# Editing a nanobody against a FimD/PapC C-terminal domain

A phenylalanine sits in a loop of the target, beside strands that carry both hydrophobic and acidic side chains. The target is a FimD/PapC C-terminal domain-containing protein from Enterobacterales, possibly just one domain of it, and the binder is a 121-residue nanobody. Every complex here is a computed model, and every binding outcome is a prediction drawn from such models.

Target sequence: SFNSAKVRFIQQSLMTLTHRGKPVPFGAMVSRDDNGSDTIVGEDGEVYLSGLSPAGTLKIQWGEGSDKQCSVKYQLPESKQPLLRLKTECI

Starting nanobody: EVQLVESGGGTVQPGGSLRLSCEVSGTISRIALMGWDRQAPGKQRELVATITSFGIKKYADSVKGRFAISRDKDKNTVYLEMNNLKPEDTAVYYCDVKTFERGAGRPTRSWGQGTQVTVSS

The two are predicted to dock like this:
Amino acid sequence: SFNSAKVRFIQQSLMTLTHRGKPVPFGAMVSRDDNGSDTIVGEDGEVYLSGLSPAGTLKIQWGEGSDKQCSVKYQLPESKQPLLRLKTECI
Amino acid sequence: EVQLVESGGGTVQPGGSLRLSCEVSGTISRIALMGWDRQAPGKQRELVATITSFGIKKYADSVKGRFAISRDKDKNTVYLEMNNLKPEDTAVYYCDVKTFERGAGRPTRSWGQGTQVTVSS
């Protein structure tokens, strides 16, 4: 159970990432600019992110060159839903 | 089901070397991240090294320059080459993988039983 009225759940986000009109590749590494752990992109550019800060930057990498990296600047909408679904361009 | 078989642990003197191996089977076509964690007695489990399916490597600061992670794509095997071992590297080392089940959007994290590495005189 929760130990305070302001902490009821950890916000989950499902982002569908595209880069230059294509899904970000399966297995791409996602680095957060908050204290969250790195994670990986699944099929069709989808990545689940737990407990994201309300706004921030994700760095996505699937190779060494600048053409195999991109960034996502995000701002989460305020919501009481347990899962936020966002479609976001990775630039 | 993902199955992990770890090997290569043992006892060495300071300055010695060991090579850990982990063979991953079962759901091998969907492995996205492979790596190693370790846990010393009385300490929290910590990440040692990871390698993505694209070959991007990351290391804990305490092992940079001494440890090298690599993978064999043909066998879904991940290796940890440990050089210049120090007493503080003594720990149980766990193979750690993230996979995606067929059709699943969320990753599944799996660990092996661990292999003991002991660095002592």

Numbering runs sequentially along each chain, without an antibody numbering scheme. Edits are always in the binder, and each mutant is compared with the baseline, the best design so far.

The loop phenylalanine is target F26. At the start, binder A32 in CDR1 and F100 in CDR3 both touch it and target I40, while CDR2 lies against target M29 and W62. Binder R30 and K58 form salt bridges with target E43 and D38, respectively.

## T52L, F54I, K98Y and R106Q

Together, T52L, F54I, K98Y and R106Q are predicted to impair binding. In the baseline, binder T52 touches target M29, F54 lies against target P25, G27 and W62, K98 grazes target D38, and R106 rests on target Y48. The mutant cannot be placed reliably on the target, so its contacts offer no explanation. The baseline stays.

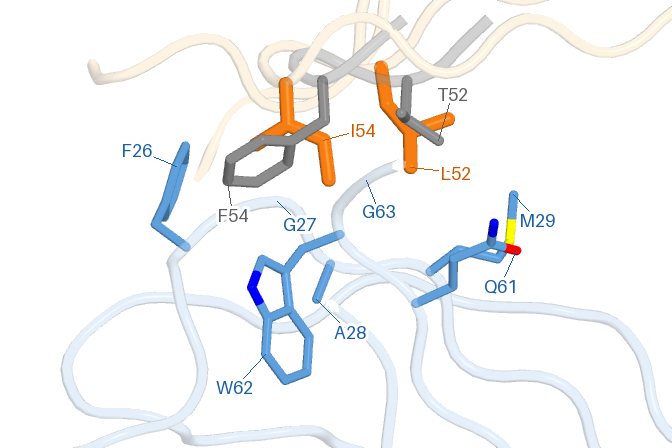
F54I and T52L near target G27, M29 and W62, with old side chains gray, new ones orange and target residues blue. Only one of the repeated predictions is pictured each time, with dashes for its possible hydrogen bonds; only those that persist from model to model count as bonds in the text.

## S53V

S53V, in CDR2, gives a better predicted binder. Serine and valine both just brush target F26 and G27, so the contacts do not explain the gain. Replacing a hydroxyl with nonpolar bulk plausibly suits the neighboring aromatic ring. V53 joins the baseline.

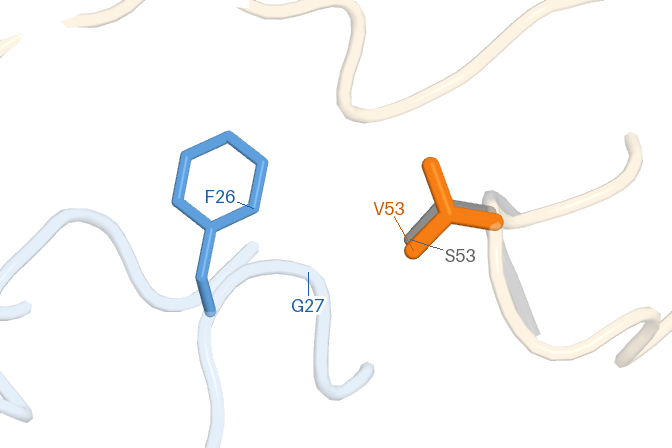
S53V beside target F26 and G27.

## F54G and G105F

F54G with G105F is predicted to improve binding greatly. Removing the CDR2 ring gives up its packing against target P25, G27 and W62, leaving only light contact with W62 and G63. In CDR3, where glycine hardly reached target Y48, the new phenylalanine covers target L14, Y48 and L83. Binder V53 also settles against target F26, and binder F100 against target V41.

The new ring probably buries hydrophobic surface, while glycine may let CDR2 sit more comfortably. Neither edit is tested alone, and both are carried forward.

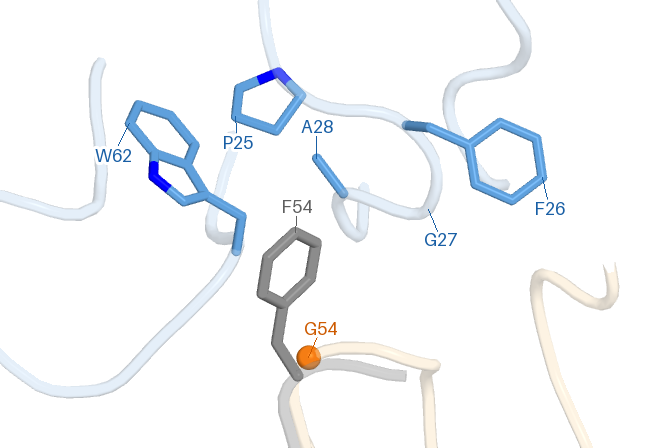
F54G near target P25, F26, G27 and W62.

## A32W, G54L, K58Y and F100Y

The mutant with A32W, G54L, K58Y and F100Y is a much poorer predicted binder, and none of its edits is kept. It enlarges binder A32 and F100, which both meet target F26 and I40, restores bulk at 54, and removes the charge that pairs with target D38. No dependable pose emerges, so crowding is only a guess.

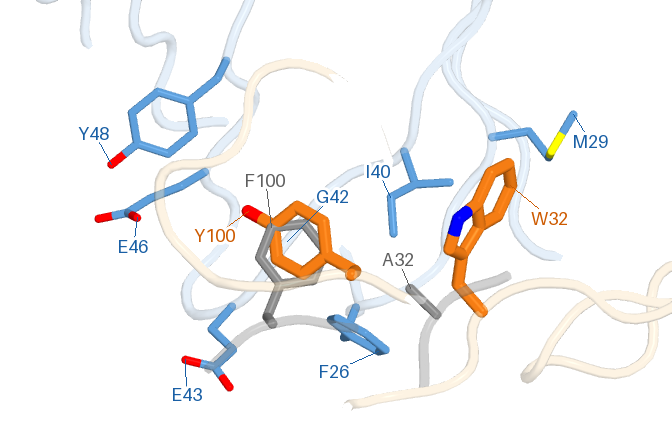
F100Y and A32W near target F26, I40 and G42.

## I56V, K98I, A104S and R106I

Predicted binding improves with I56V, K98I, A104S and R106I. Binder V56 keeps isoleucine's contacts with target Q61, W62 and G63. Position 98 loosens its contact with target I40, 104 still has no lasting partner, and I106 takes arginine's place against target Y48.

The contacts do not account for the gain, though shedding positive charges beside hydrophobic surface may help. All four edits enter the baseline.

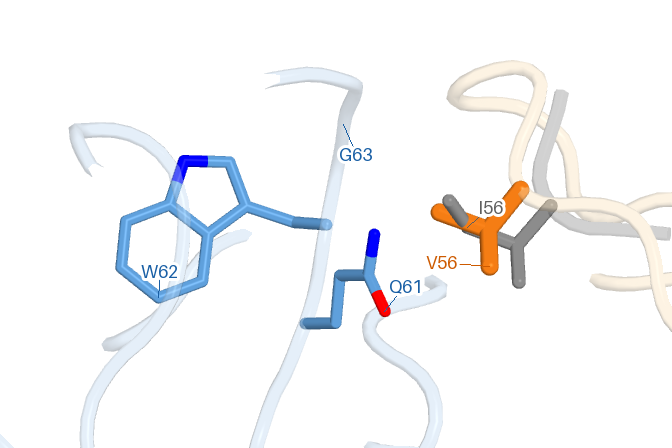
I56V beside target Q61, W62 and G63.

## E101Y

E101Y leaves predicted binding about the same. Neither side chain at this CDR3 position makes lasting contact with the target, which probably explains why trading a charge for a ring matters so little. The baseline keeps E101.

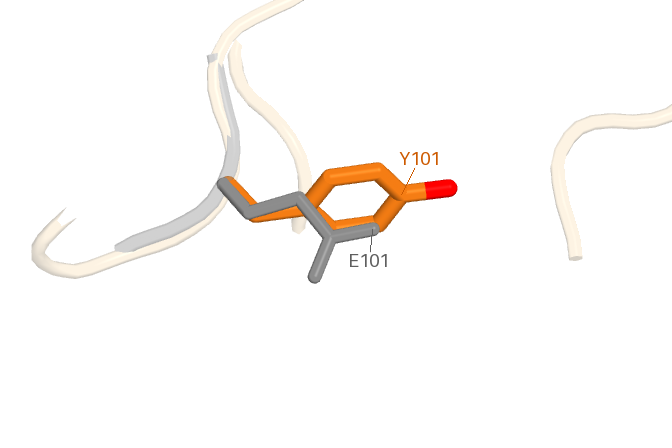
E101Y, with no target residue close enough to be drawn.

## R30I, G54D, G55S and F100M

Combining R30I, G54D, G55S and F100M yields a poorer predicted binder. Binder I30 keeps target F26 but loses E43, D54 only grazes the target, and S55 loses a faint contact with target E64. M100 retains target F26 but lets go of I40, V41 and G42, and binder A32 and V53 slip off F26.

New contacts elsewhere, including a hydrogen bond from binder R109 to the backbone of target D38, do not compensate. Thinner packing around target F26 is a plausible cause. The baseline stands.

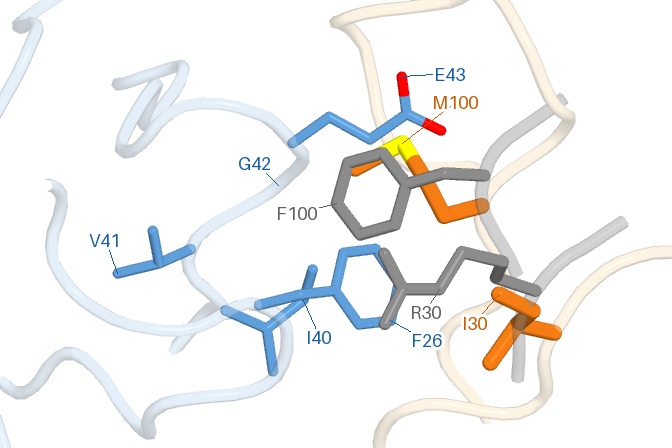
F100M and R30I near target F26, I40, V41, G42 and E43.

## A32Y and F105K

A32Y plus F105K is predicted to impair binding severely. Binder K105 forms a salt bridge with target E46 but abandons L14, Y48 and L83. Y32 reaches target I40 as well as F26, while binder R30 and V53 lose their packing against F26, despite added contacts elsewhere in CDR2.

An exposed salt bridge often repays little because water competes for both charges, and the tyrosine may also displace its neighbors. Both edits are dropped.

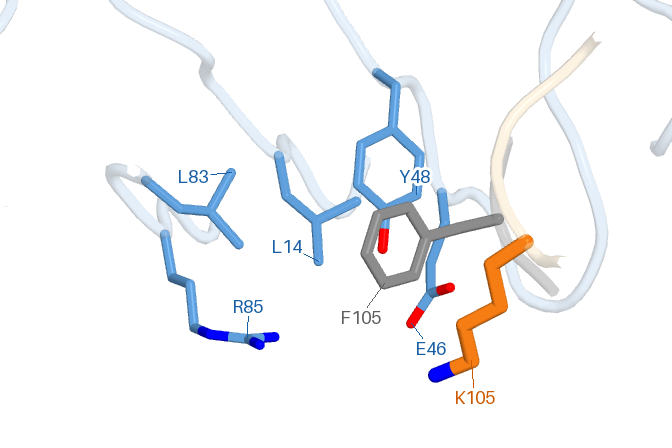
F105K near target L14, E46, Y48 and L83.

## F105Y

With F105Y, predicted binding is essentially unchanged. Tyrosine holds on to target L14 and Y48 but loses L83. This suggests that a ring against the first two does the useful work and that a hydroxyl is tolerated. F105 stays.

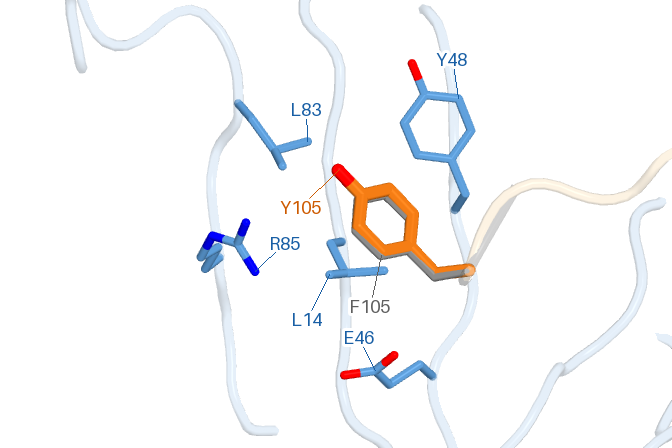
F105Y near target L14, Y48 and L83.

## V53S and F105S

The pair V53S and F105S makes a poorer predicted binder. Binder S53 retreats to light contact with target F26 and G27. S105 hydrogen-bonds to target E46 but leaves L14, Y48 and L83 uncovered. Again a polar contact appears not to replace hydrophobic burial, although undoing the helpful valine may explain some or all of the loss. Neither edit is kept.

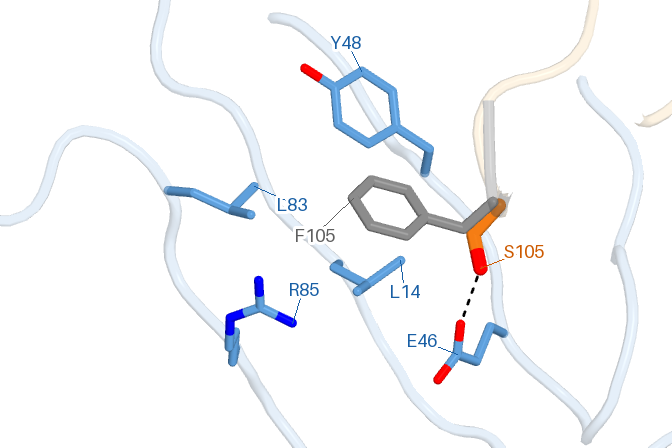
F105S near target L14, E46, Y48 and L83.

## R30L, A32S, L33F and I106M

Predicted binding is greatly impaired by R30L, A32S, L33F and I106M. Binder L30 still touches target F26 and E43, without the salt bridge. S32 stays against target F26, F33 adds target M29 to its I40 contact, and M106 remains on target Y48. Binder F100 loses target V41.

These modest shifts do not explain so large a loss. A hydroxyl at 32 or extra bulk at 33 may fit badly. The baseline is retained.

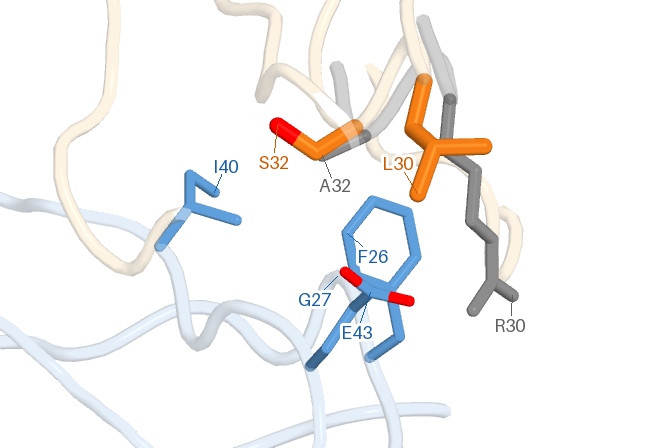
R30L and A32S near target F26, I40 and E43.

## L33F, G54N, F100W and I106F

L33F, G54N, F100W and I106F produce a far poorer predicted binder. Binder F33 again reaches target M29, N54 hydrogen-bonds to the backbone of target F26 and G27, and F106 stays on target Y48. However, W100 loses target I40 and V41, and binder F105 loses target L83. The larger rings may keep CDR3 from seating properly, and the mutant is set aside.

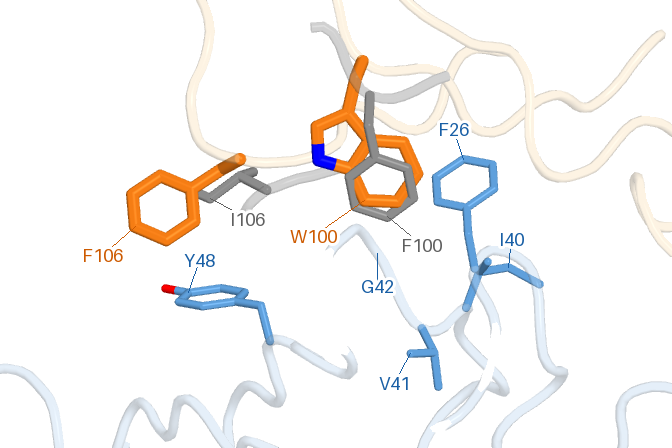
F100W and I106F near target F26, I40, V41 and Y48.

## R30M

R30M makes little difference to predicted binding. Methionine lies against target F26 and E43 as arginine did. The salt bridge disappears, and the backbone of binder G103 gains a hydrogen bond to target E43. The charge therefore seems dispensable, which makes its removal a less likely cause of the earlier losses. R30 remains.

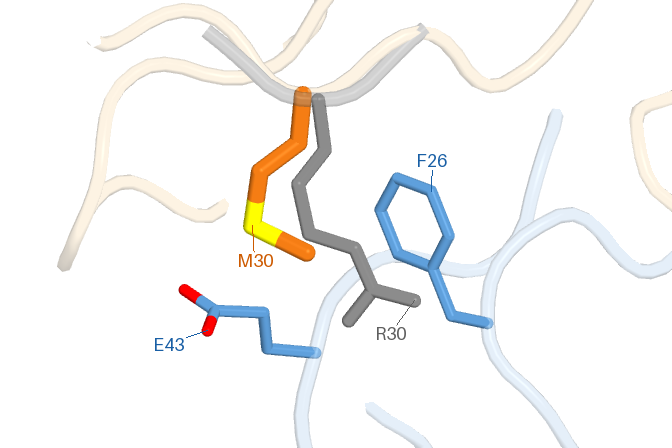
R30M beside target F26 and E43.

## G55S, V56I, F100L and I106V

The edits G55S, V56I, F100L and I106V are predicted to impair binding sharply. Binder I56 and V106 keep their predecessors' partners, and S55 loses its slight contact with target E64. L100 keeps target F26 and G42 but loses I40 and V41, while binder V53 comes off F26.

Like methionine and tryptophan, leucine fails to match phenylalanine's coverage, suggesting that shape matters here as well as hydrophobicity. The baseline holds.

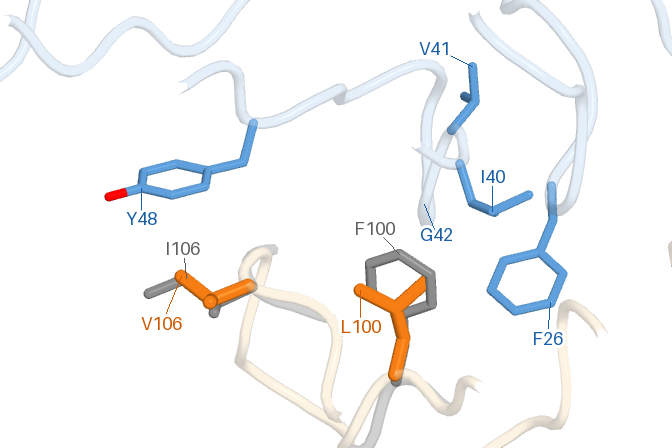
F100L and I106V near target F26, I40, V41 and Y48.

## A32S and G54Y

A32S with G54Y is a poorer predicted binder. Binder S32 keeps target F26. Y54 lies against target P25, G27 and W62 and hydrogen-bonds to the backbone of F26, but binder V53 loses its packing against F26. The ring may gain contacts at its neighbor's expense, though the serine could also be responsible. Neither is adopted.

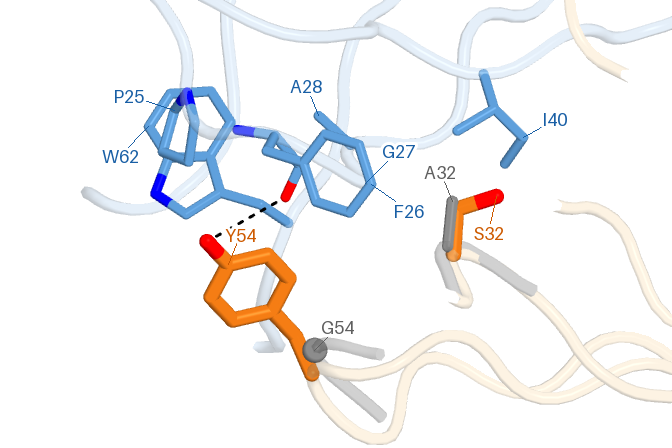
G54Y and A32S near target P25, F26, G27 and W62.

## G54L, K57I, F105S and I106P

G54L, K57I, F105S and I106P together impair predicted binding. Binder L54 meets target G27 and W62, position 57 has no steady partner before or after, and P106 stays against target Y48. S105 only skims Y48, giving up target L14 and L83, and binder R30, V56 and F100 also lose contacts. The missing ring is a likely contributor, though it is not isolated. The baseline is unchanged.

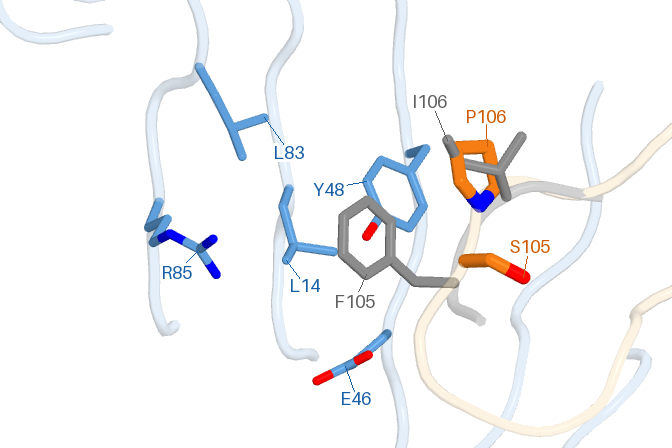
F105S and I106P near target L14, Y48 and L83.

## V56I

On its own, V56I gives about the same predicted binding. Both side chains touch target Q61, W62 and G63, although binder T52 loses target M29 in the mutant. This suggests that position 56 drove neither the earlier gain with I56V nor the loss with V56I. V56 stays.

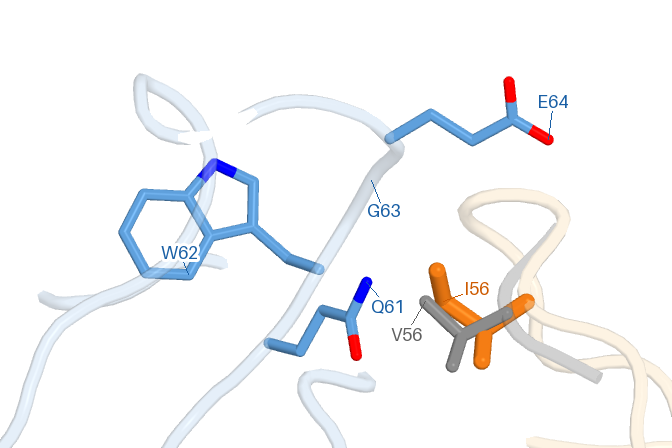
V56I beside target Q61, W62 and G63.

## What this target wants from a binder

The best design carries S53V, F54G, I56V, K98I, A104S, G105F and R106I. It is a far better predicted binder than the start, with a confidently modeled interface.

Final nanobody: EVQLVESGGGTVQPGGSLRLSCEVSGTISRIALMGWDRQAPGKQRELVATITVGGVKKYADSVKGRFAISRDKDKNTVYLEMNNLKPEDTAVYYCDVITFERGSFIPTRSWGQGTQVTVSS

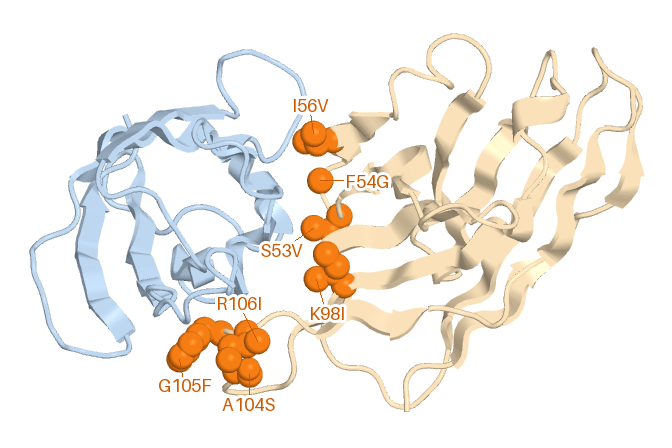
The final complex, with the target pale blue, the binder pale orange and side chains that differ from the start as orange spheres.

The predictions favor covering two hydrophobic patches. One, around target F26, I40, V41 and G42, takes phenylalanine at binder 100, supported by a small A32, L33 and V53. The other, target L14, Y48 and L83, takes phenylalanine or tyrosine at binder 105, with I106 alongside.

Near target W62, the predictions favor glycine at binder 54 and accept valine or isoleucine at 56. Binder T52 against target M29 and K58 paired with target D38 complete the interface, though neither is tested alone. Binder 30 accepts arginine or methionine, and 101 tolerates glutamate or tyrosine.

The models argue against replacing binder F100, enlarging 32 or 33, restoring a side chain at 54, or trading the ring at 105 for a polar contact with target E46. These cautions all come from combined edits, so they are stronger as a pattern than as verdicts on single residues.